# Reshaping a helical minibinder against spore protein YabP

A phenylalanine on one of its strands marks this site on YabP, a spore protein from Paenibacillus. Around it lie hydrophobic side chains, polar loops and backbone groups available for hydrogen bonding. An 83-residue minibinder covers the site with its second and third helices.

Target sequence: MSELQKKQKQQDVKLTNRKLLELTGVTKVESFDNQLFLLNTELGMLTVTGHNLHMKHLSLEQGLVAIEGSIQSLAYSDGASANKGKGLLGKLFR

Starting binder: SELERRYEAQLRQVQEENEREGNNPALEALIDLERRALAQLRRARAAGDGERARASAANFTSFRNVLYEERDRIRRRRRRRRQ

Predicted starting complex, target first:
Amino acid sequence: MSELQKKQKQQDVKLTNRKLLELTGVTKVESFDNQLFLLNTELGMLTVTGHNLHMKHLSLEQGLVAIEGSIQSLAYSDGASANKGKGLLGKLFR
Amino acid sequence: SELERRYEAQLRQVQEENEREGNNPALEALIDLERRALAQLRRARAAGDGERARASAANFTSFRNVLYEERDRIRRRRRRRRQ
Repeated sequence: MSELQKKQKQQDVKLTNRKLLELTGVTKVESFDNQLFLLNTELGMLTVTGHNLHMKHLSLEQGLVAIEGSIQSLAYSDGASANKGKGLLGKLFR
Repeated sequence: SELERRYEAQLRQVQEENEREGNNPALEALIDLERRALAQLRRARAAGDGERARASAANFTSFRNVLYEERDRIRRRRRRRRQ
């Protein structure tokens, strides 16, 4: 049995026309504004960047998030822990 | 604005109810998200930043909807326990 099977928690990412991003497996909204969302997910911290971003839908019970706006990037922070995420958090709070 | 003041008062009421009833952590998280969105909205309006204000208002509305849904779920659970 591999460690990858234990980490293959279900997460789907659907991006429609770079305007609507629908995610599953989201456990917490760590930070948000009109250019960036920082999400804690089953597969790690996920940074979504763009313009005119807002939360369209949220279900913490089901782990569902929908973000609407002009989506620019999605980036996972593999190896980053809460402590090692200082660089990402510093960019958010500068 | 008077609308912002009304929303702040309603949010405070929800927070006070949650505190009286044991501080449900899901409600605490949702209250925090709505409060942060409202603060962002207020700042964006004061700065005359229409793009930020629109995005903050949309975030506020989404977090508010989710908060009330969760509160309703908790209230239904409490009604069943009173029997």

The structures and outcomes here are all predictions, with no affinity measurements behind them.

That phenylalanine is the target's Phe32, initially surrounded by the binder's Leu33, Arg36, Ala37, Gln40 and Phe63. Each candidate applies one or more swaps to the current lead, which at first is the starting binder.

## L30W/R36Q/E51Q

What happens with L30W and R36Q in helix 2, plus E51Q in helix 3? Computed binding goes down sharply. Trp30 keeps the leucine's contact with target Leu60 and adds Leu58, but Gln51 only grazes target Asn52, where the glutamate rested. Gln36 stays against target Phe32 while losing the arginine's hydrogen bond to the backbone of Glu30. That loss is a plausible cause, though the swaps cannot be separated.

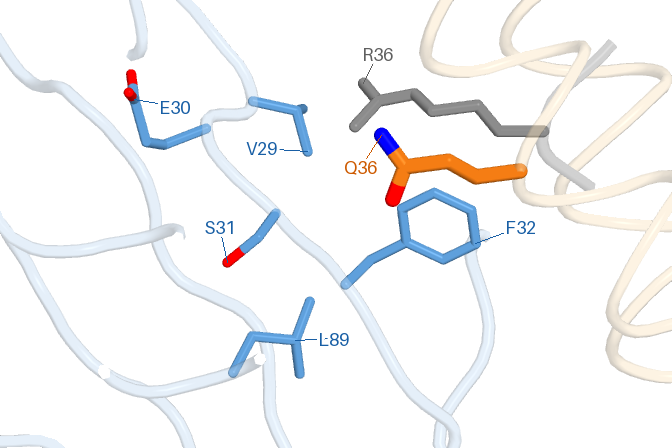
R36Q near target Glu30 and Phe32, with the old side chain gray, the new one orange and target residues blue. Here and below, any dashes link polar atoms that lie close in one sampled model; some don't hold up in repeat predictions, and the text doesn't count them.

## N59R

Can arginine replace asparagine in the middle of helix 3? With N59R, computed binding goes down steeply, and the complex cannot be modelled reliably. Asn59 lies against target His54 and hydrogen-bonds to the backbone of Met55. A long, charged side chain may be hard to accommodate so close to the strand.

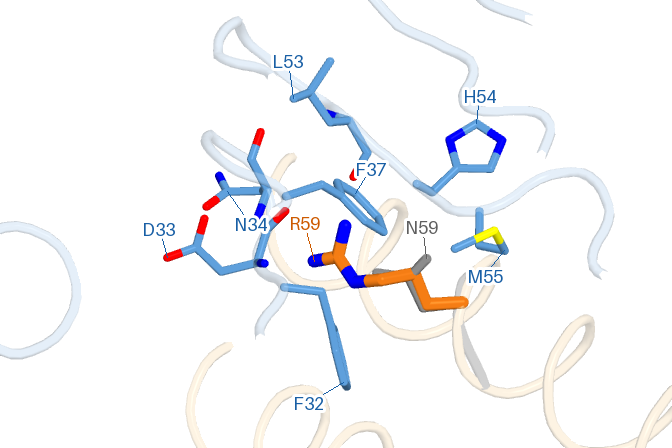
N59R laid onto the earlier design's pose, near target Phe32, His54 and Met55.

## A55V/N59H/F63H

How does helix 3 take A55V/N59H/F63H? Computed binding goes far down, leaving no trustworthy docking. The swaps put a branched side chain where Ala55 meets target Asn34, replace the hydrogen-bonding amide of Asn59, and set a polar ring where Phe63 touches target Phe32, Met55 and Leu58. Any of these could be responsible.

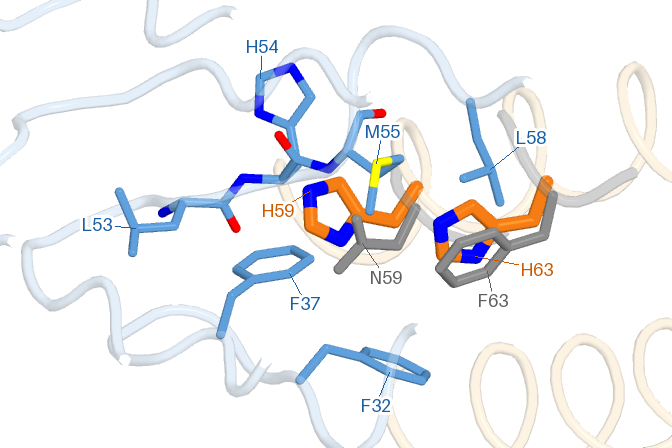
N59H and F63H laid onto the earlier design's pose, among target Phe32, His54, Met55 and Leu58.

## Q40N/N59S/F63Y

Are the modest chemical changes of Q40N/N59S/F63Y tolerated? Computed binding goes down heavily, and the binder's placement is uncertain. Gln40 and Asn59 hydrogen-bond to the target backbone at Phe32 and Met55 respectively, and shorter replacements may fall short. Tyr63 also brings a hydroxyl to a hydrophobic patch, so no single cause stands out.

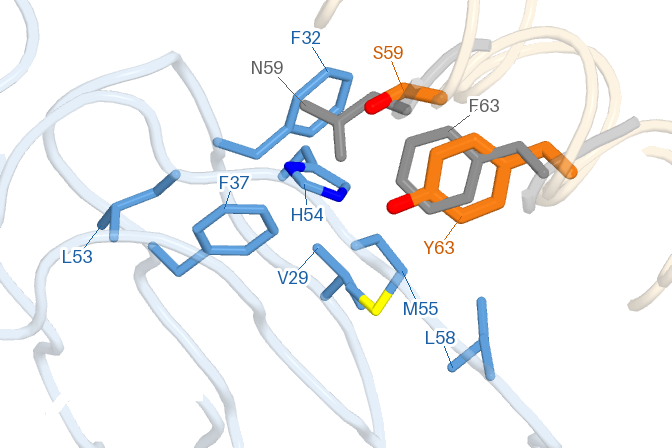
F63Y and N59S laid onto the earlier design's pose, near target Phe32, His54 and Met55.

## V66I

What does one extra carbon from V66I do in helix 3? Computed binding goes up. Valine touches target Leu58, while isoleucine keeps that contact and reaches His57 too. It likely covers more of the strand without giving up hydrophobic character. This candidate becomes the current lead, and Ile66 is carried forward.

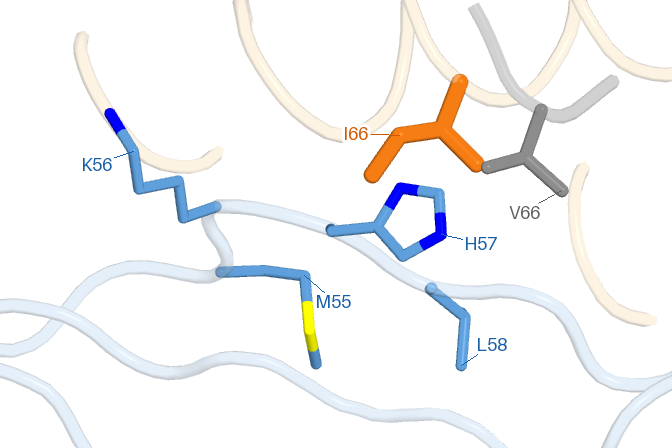
V66I beside target His57 and Leu58.

## A29V/E51G/F63Y

What follows from A29V in helix 2 with E51G and F63Y in helix 3? Computed binding goes down a long way, with no dependable model of the complex. Ala29 and Glu51 only brush target Leu60 and Asn52 in the current lead, whereas Phe63 sits centrally. Its new hydroxyl is a suspect, but glycine and valine can also destabilize helices.

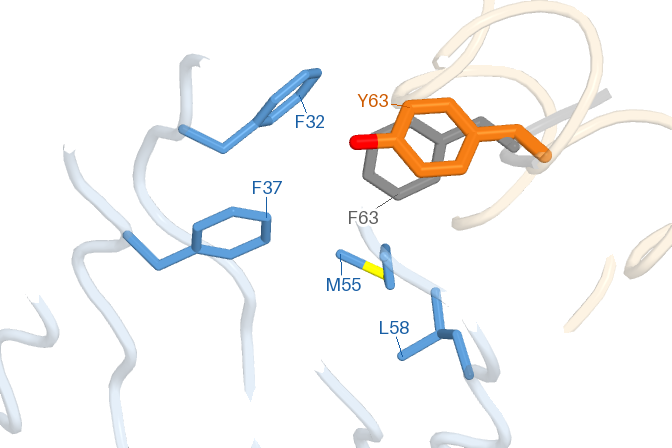
F63Y among target Phe32, Phe37, Met55 and Leu58.

## L33Y/E51Q/R73Y

How does the design fare with L33Y/E51Q/R73Y? Computed binding stays about level, and the swaps are not kept. Leu33 touches target Val29 and Phe32; Tyr33 trades Phe32 for Leu58 and adds a hydrogen bond to the Val29 backbone. Gln51 drifts off target Asn52, and Tyr73, like the arginine it replaces, hardly meets target Glu61. Binder Ser56 gains hydrogen bonds to target Asn34. Gains and losses may simply cancel.

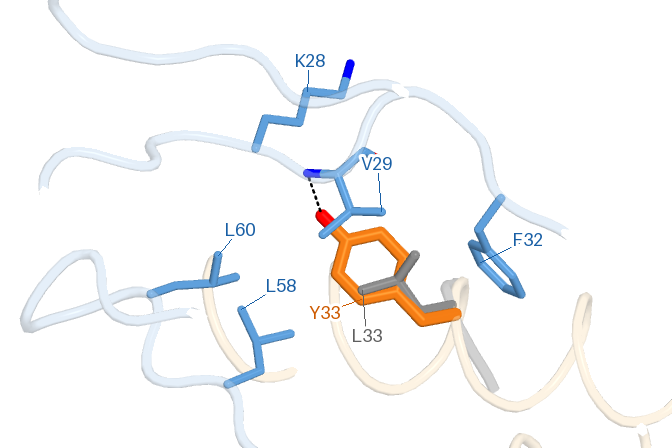
L33Y near target Val29, Phe32 and Leu58.

## Q40N

What if Q40N alone shortens an amide side chain in helix 2? Computed binding goes down. Gln40 rests against target Phe32 and Asp33 and hydrogen-bonds to the Phe32 backbone. Asn40 keeps only a faint contact with Phe32. The amide is the same, so the missing methylene suggests a problem of reach.

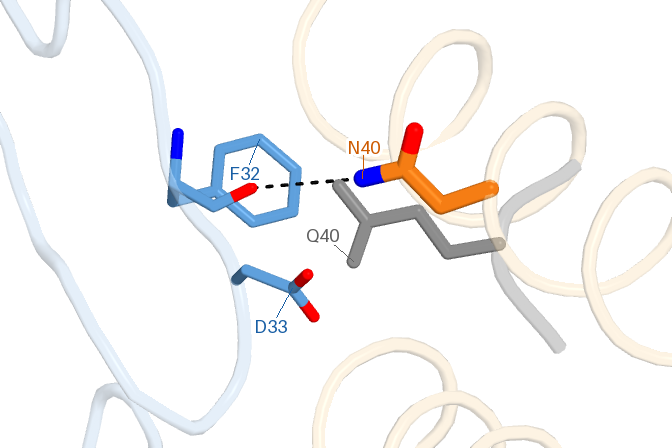
Q40N beside target Phe32 and Asp33.

## N59Y

Does an aromatic ring suit helix 3, as in N59Y? Computed binding goes down markedly. Tyr59 still touches target His54, adds Phe32, Asp33 and Phe37, and hydrogen-bonds to the backbone of Asp33 and Leu53. Binder Arg36 and Arg52 gain polar contacts too. But the asparagine's bond to target Met55 disappears, and binder Ala55 and Ala58 lose target Asn34 and His54. The ring may force a poorer seating despite its new contacts.

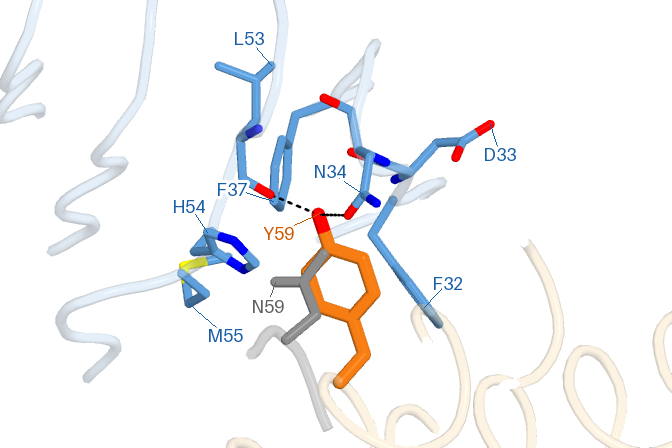
N59Y among target Phe32, Asp33, Phe37, Leu53 and His54.

## L33Y/F63Y/R73H

What comes of two tyrosines and a histidine in L33Y/F63Y/R73H? Computed binding goes down substantially. Tyr33 retains target Val29 and Phe32 and bonds to the Val29 backbone. Tyr63 retains target Phe32 and Met55 but loses Leu58, and His73 gives up a marginal contact with target Glu61. L33Y is tolerated in an earlier combination, while every candidate with F63Y fares badly. That points to Tyr63 without isolating it.

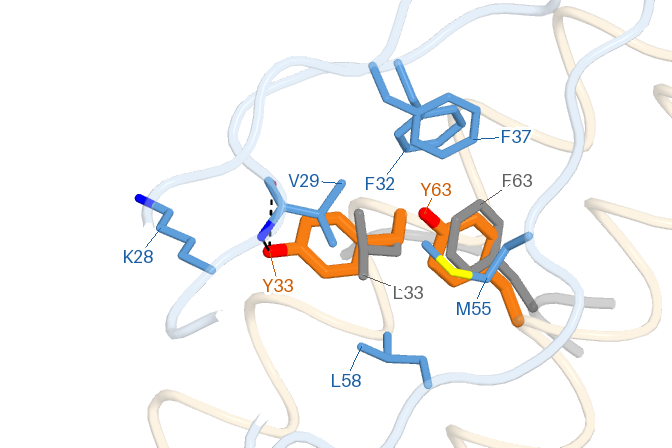
F63Y and L33Y near target Val29, Phe32, Met55 and Leu58.

## I74V

Does trimming a side chain late in helix 3 with I74V matter? Computed binding is essentially unchanged. Neither residue holds a lasting contact with the target, so the lost carbon probably has little to influence. The current lead keeps Ile74.

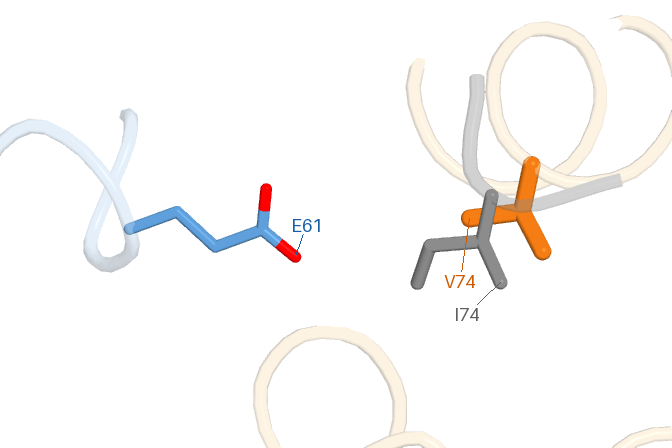
I74V with target Glu61.

## Q40R

How does a positive charge from Q40R serve helix 2? Computed binding goes down. Arg40 stays against target Phe32 and forms a salt bridge with Asp33, but the glutamine's hydrogen bond to the Phe32 backbone is gone. Binder Ala58 also leaves target His54. Both asparagine and arginine lose that backbone bond, suggesting it is worth more here than a charge pair.

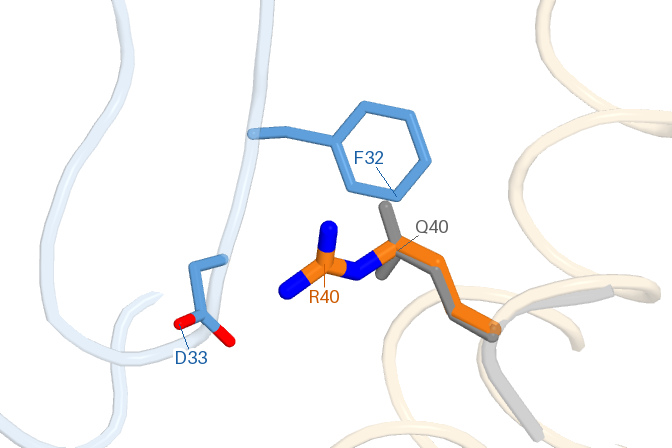
Q40R near target Phe32 and Asp33, with the old binder laid onto the new pose.

## A26Q/A55Q/N59Q

What do the glutamines of A26Q/A55Q/N59Q bring? Computed binding goes up. In helix 2, Gln26 lies against target Leu60 and Glu61, where alanine only skimmed Leu60. In helix 3, Gln55 keeps target Asn34, bonds to it through its own backbone, and reaches Asn52. Gln59 preserves the contact with target His54 and the bond to the Met55 backbone, adding a Phe32 contact and a bond to the Leu53 backbone. Binder Ala58 loses target His54.

A longer amide at position 59 seems to extend the asparagine's role, although no swap can take sole credit. All three are carried forward in what is now the current lead.

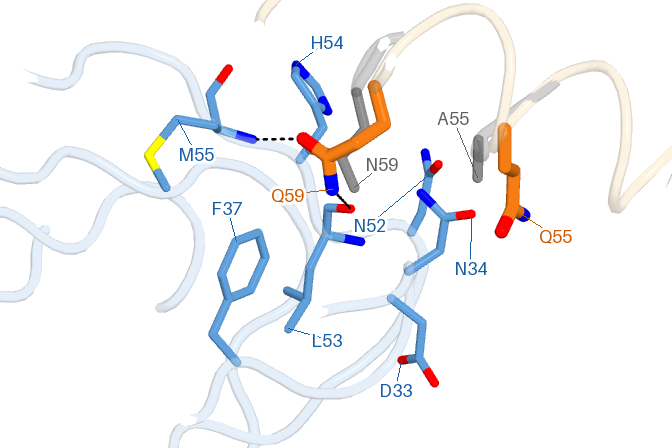
N59Q and A55Q near target Asn34, Asn52, Leu53, His54 and Met55.

## R36F

Can a hydrophobic ring stand in for arginine in helix 2? R36F sends computed binding far down. Phe36 still touches target Phe32, but its ring cannot donate a hydrogen bond to the Glu30 backbone. Binder Gln55 also loses its bond to target Asn34. As with R36Q, contact with the target's ring survives while the Glu30 bond vanishes, which suggests that arginine's long-reaching donor matters.

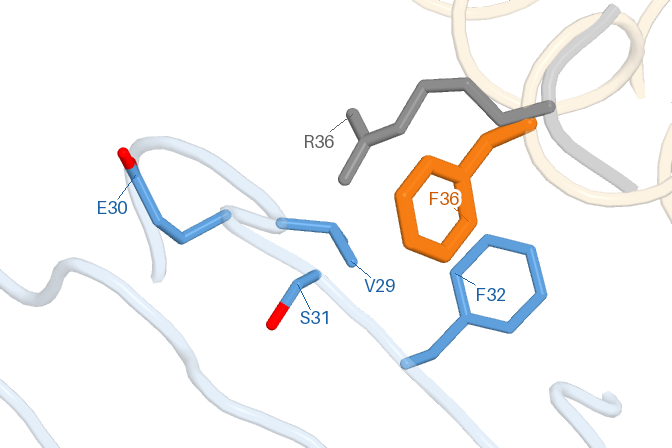
R36F beside target Glu30 and Phe32.

## L67Y

What is the effect of a bulkier residue in helix 3, through L67Y? Computed binding goes down. Neither leucine nor tyrosine engages the target steadily, so direct contacts do not explain this. Binder Gln55 trades its bond to target Asn34 for one to Asn52, and Gln59 loses its bond to the target's Leu53 backbone. The larger ring may shift how the helices sit.

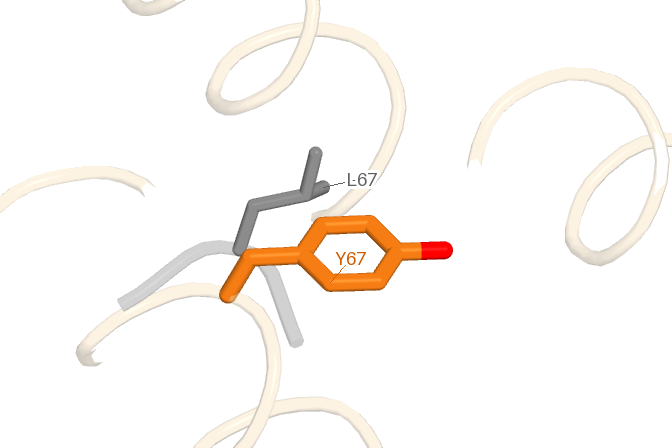
L67Y, with no target residue close enough to be drawn.

## I66T

What if I66T puts a small polar residue in helix 3? Computed binding goes down sharply. Thr66 keeps target Leu58 but loses His57. Binder Gln55 and Gln59 lose their bonds to target Asn34 and Leu53, and new bonds to Asn52 and the Lys56 backbone evidently do not compensate. Threonine is about the size of valine, so the large drop suggests that polarity costs something beyond the lost reach.

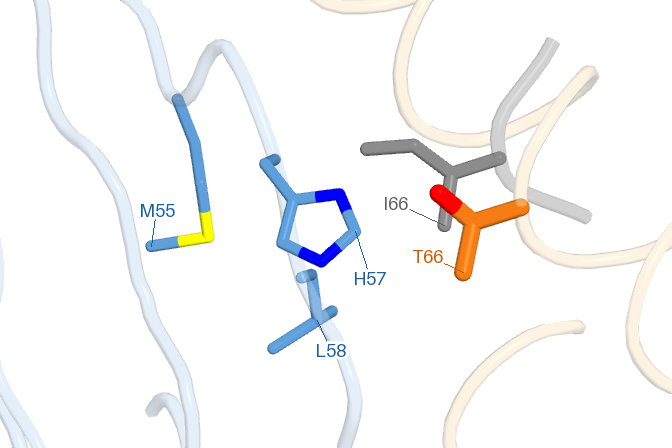
I66T beside target Met55, His57 and Leu58.

## L33A/S62R/F63V

How do two smaller residues and a larger one fare in L33A/S62R/F63V? Computed binding goes down severely, and no reliable arrangement emerges. In the current lead, Leu33 covers target Val29 and Phe32, Phe63 covers Phe32 and Met55, and Ser62 bonds to the Met55 backbone. The swaps probably hollow out the hydrophobic center while crowding the strand, though their separate effects are unknown.

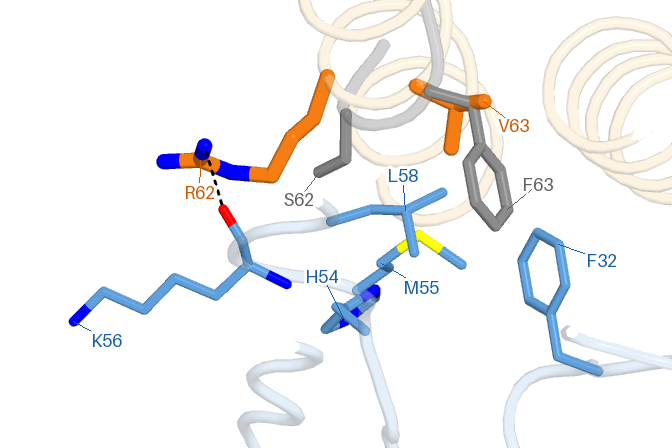
S62R and F63V near target Phe32, Met55 and Leu58.

## L11I/R54E/I74V

What about L11I in helix 1 with R54E and I74V in helix 3? Computed binding holds roughly steady. None of these positions keeps up a contact with the target before or after, which may be why even a charge reversal passes unnoticed. The swaps are not retained.

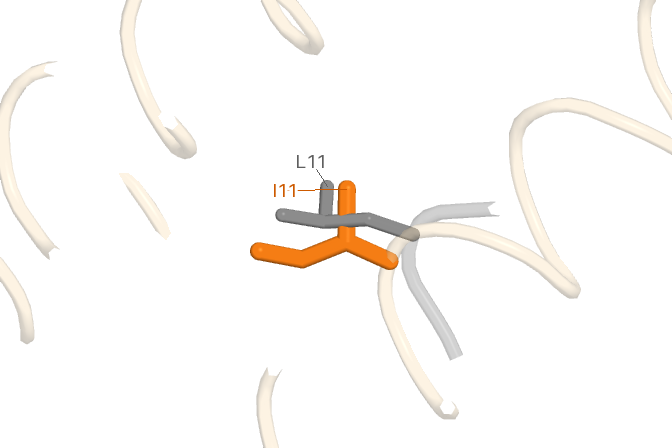
L11I, with no target residue near enough to be drawn.

## The resulting design

The best design overall carries A26Q/A55Q/N59Q/V66I. Its computed binding is far above that of the starting binder, and its interface is predicted with confidence.

Final binder: SELERRYEAQLRQVQEENEREGNNPQLEALIDLERRALAQLRRARAAGDGERARQSAAQFTSFRNILYEERDRIRRRRRRRRQ

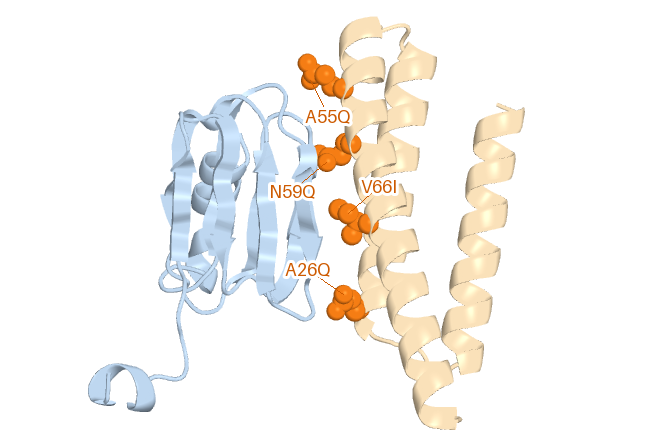
The whole final complex, with the target pale blue, the binder pale orange and the side chains that differ from the start as orange spheres.

## What YabP wants from a binder

The predictions favor hydrophobic cover around target Phe32, supplied by binder Leu33, Ala37 and Phe63. Further along, Leu30 and Ile66 meet target Leu58, with isoleucine preferred over valine or threonine at position 66.

They also favor polar side chains of the right length to reach the target's backbone: Arg36 for Glu30, Gln40 for Phe32, Gln59 for Leu53 and Met55, and Ser62 for Met55. Binder Gln26 and Gln55 extend the interface onto the target's loops, though their support comes only in combination with Gln59.

Avoid giving up those backbone bonds for a ring or a salt bridge, putting arginine or tyrosine at position 59, or making position 66 polar. Replacing Phe63 looks risky, although it is never tested alone. Swaps away from the interface bring no predicted gain here, and added bulk at position 67 lowers computed binding without directly engaging the target.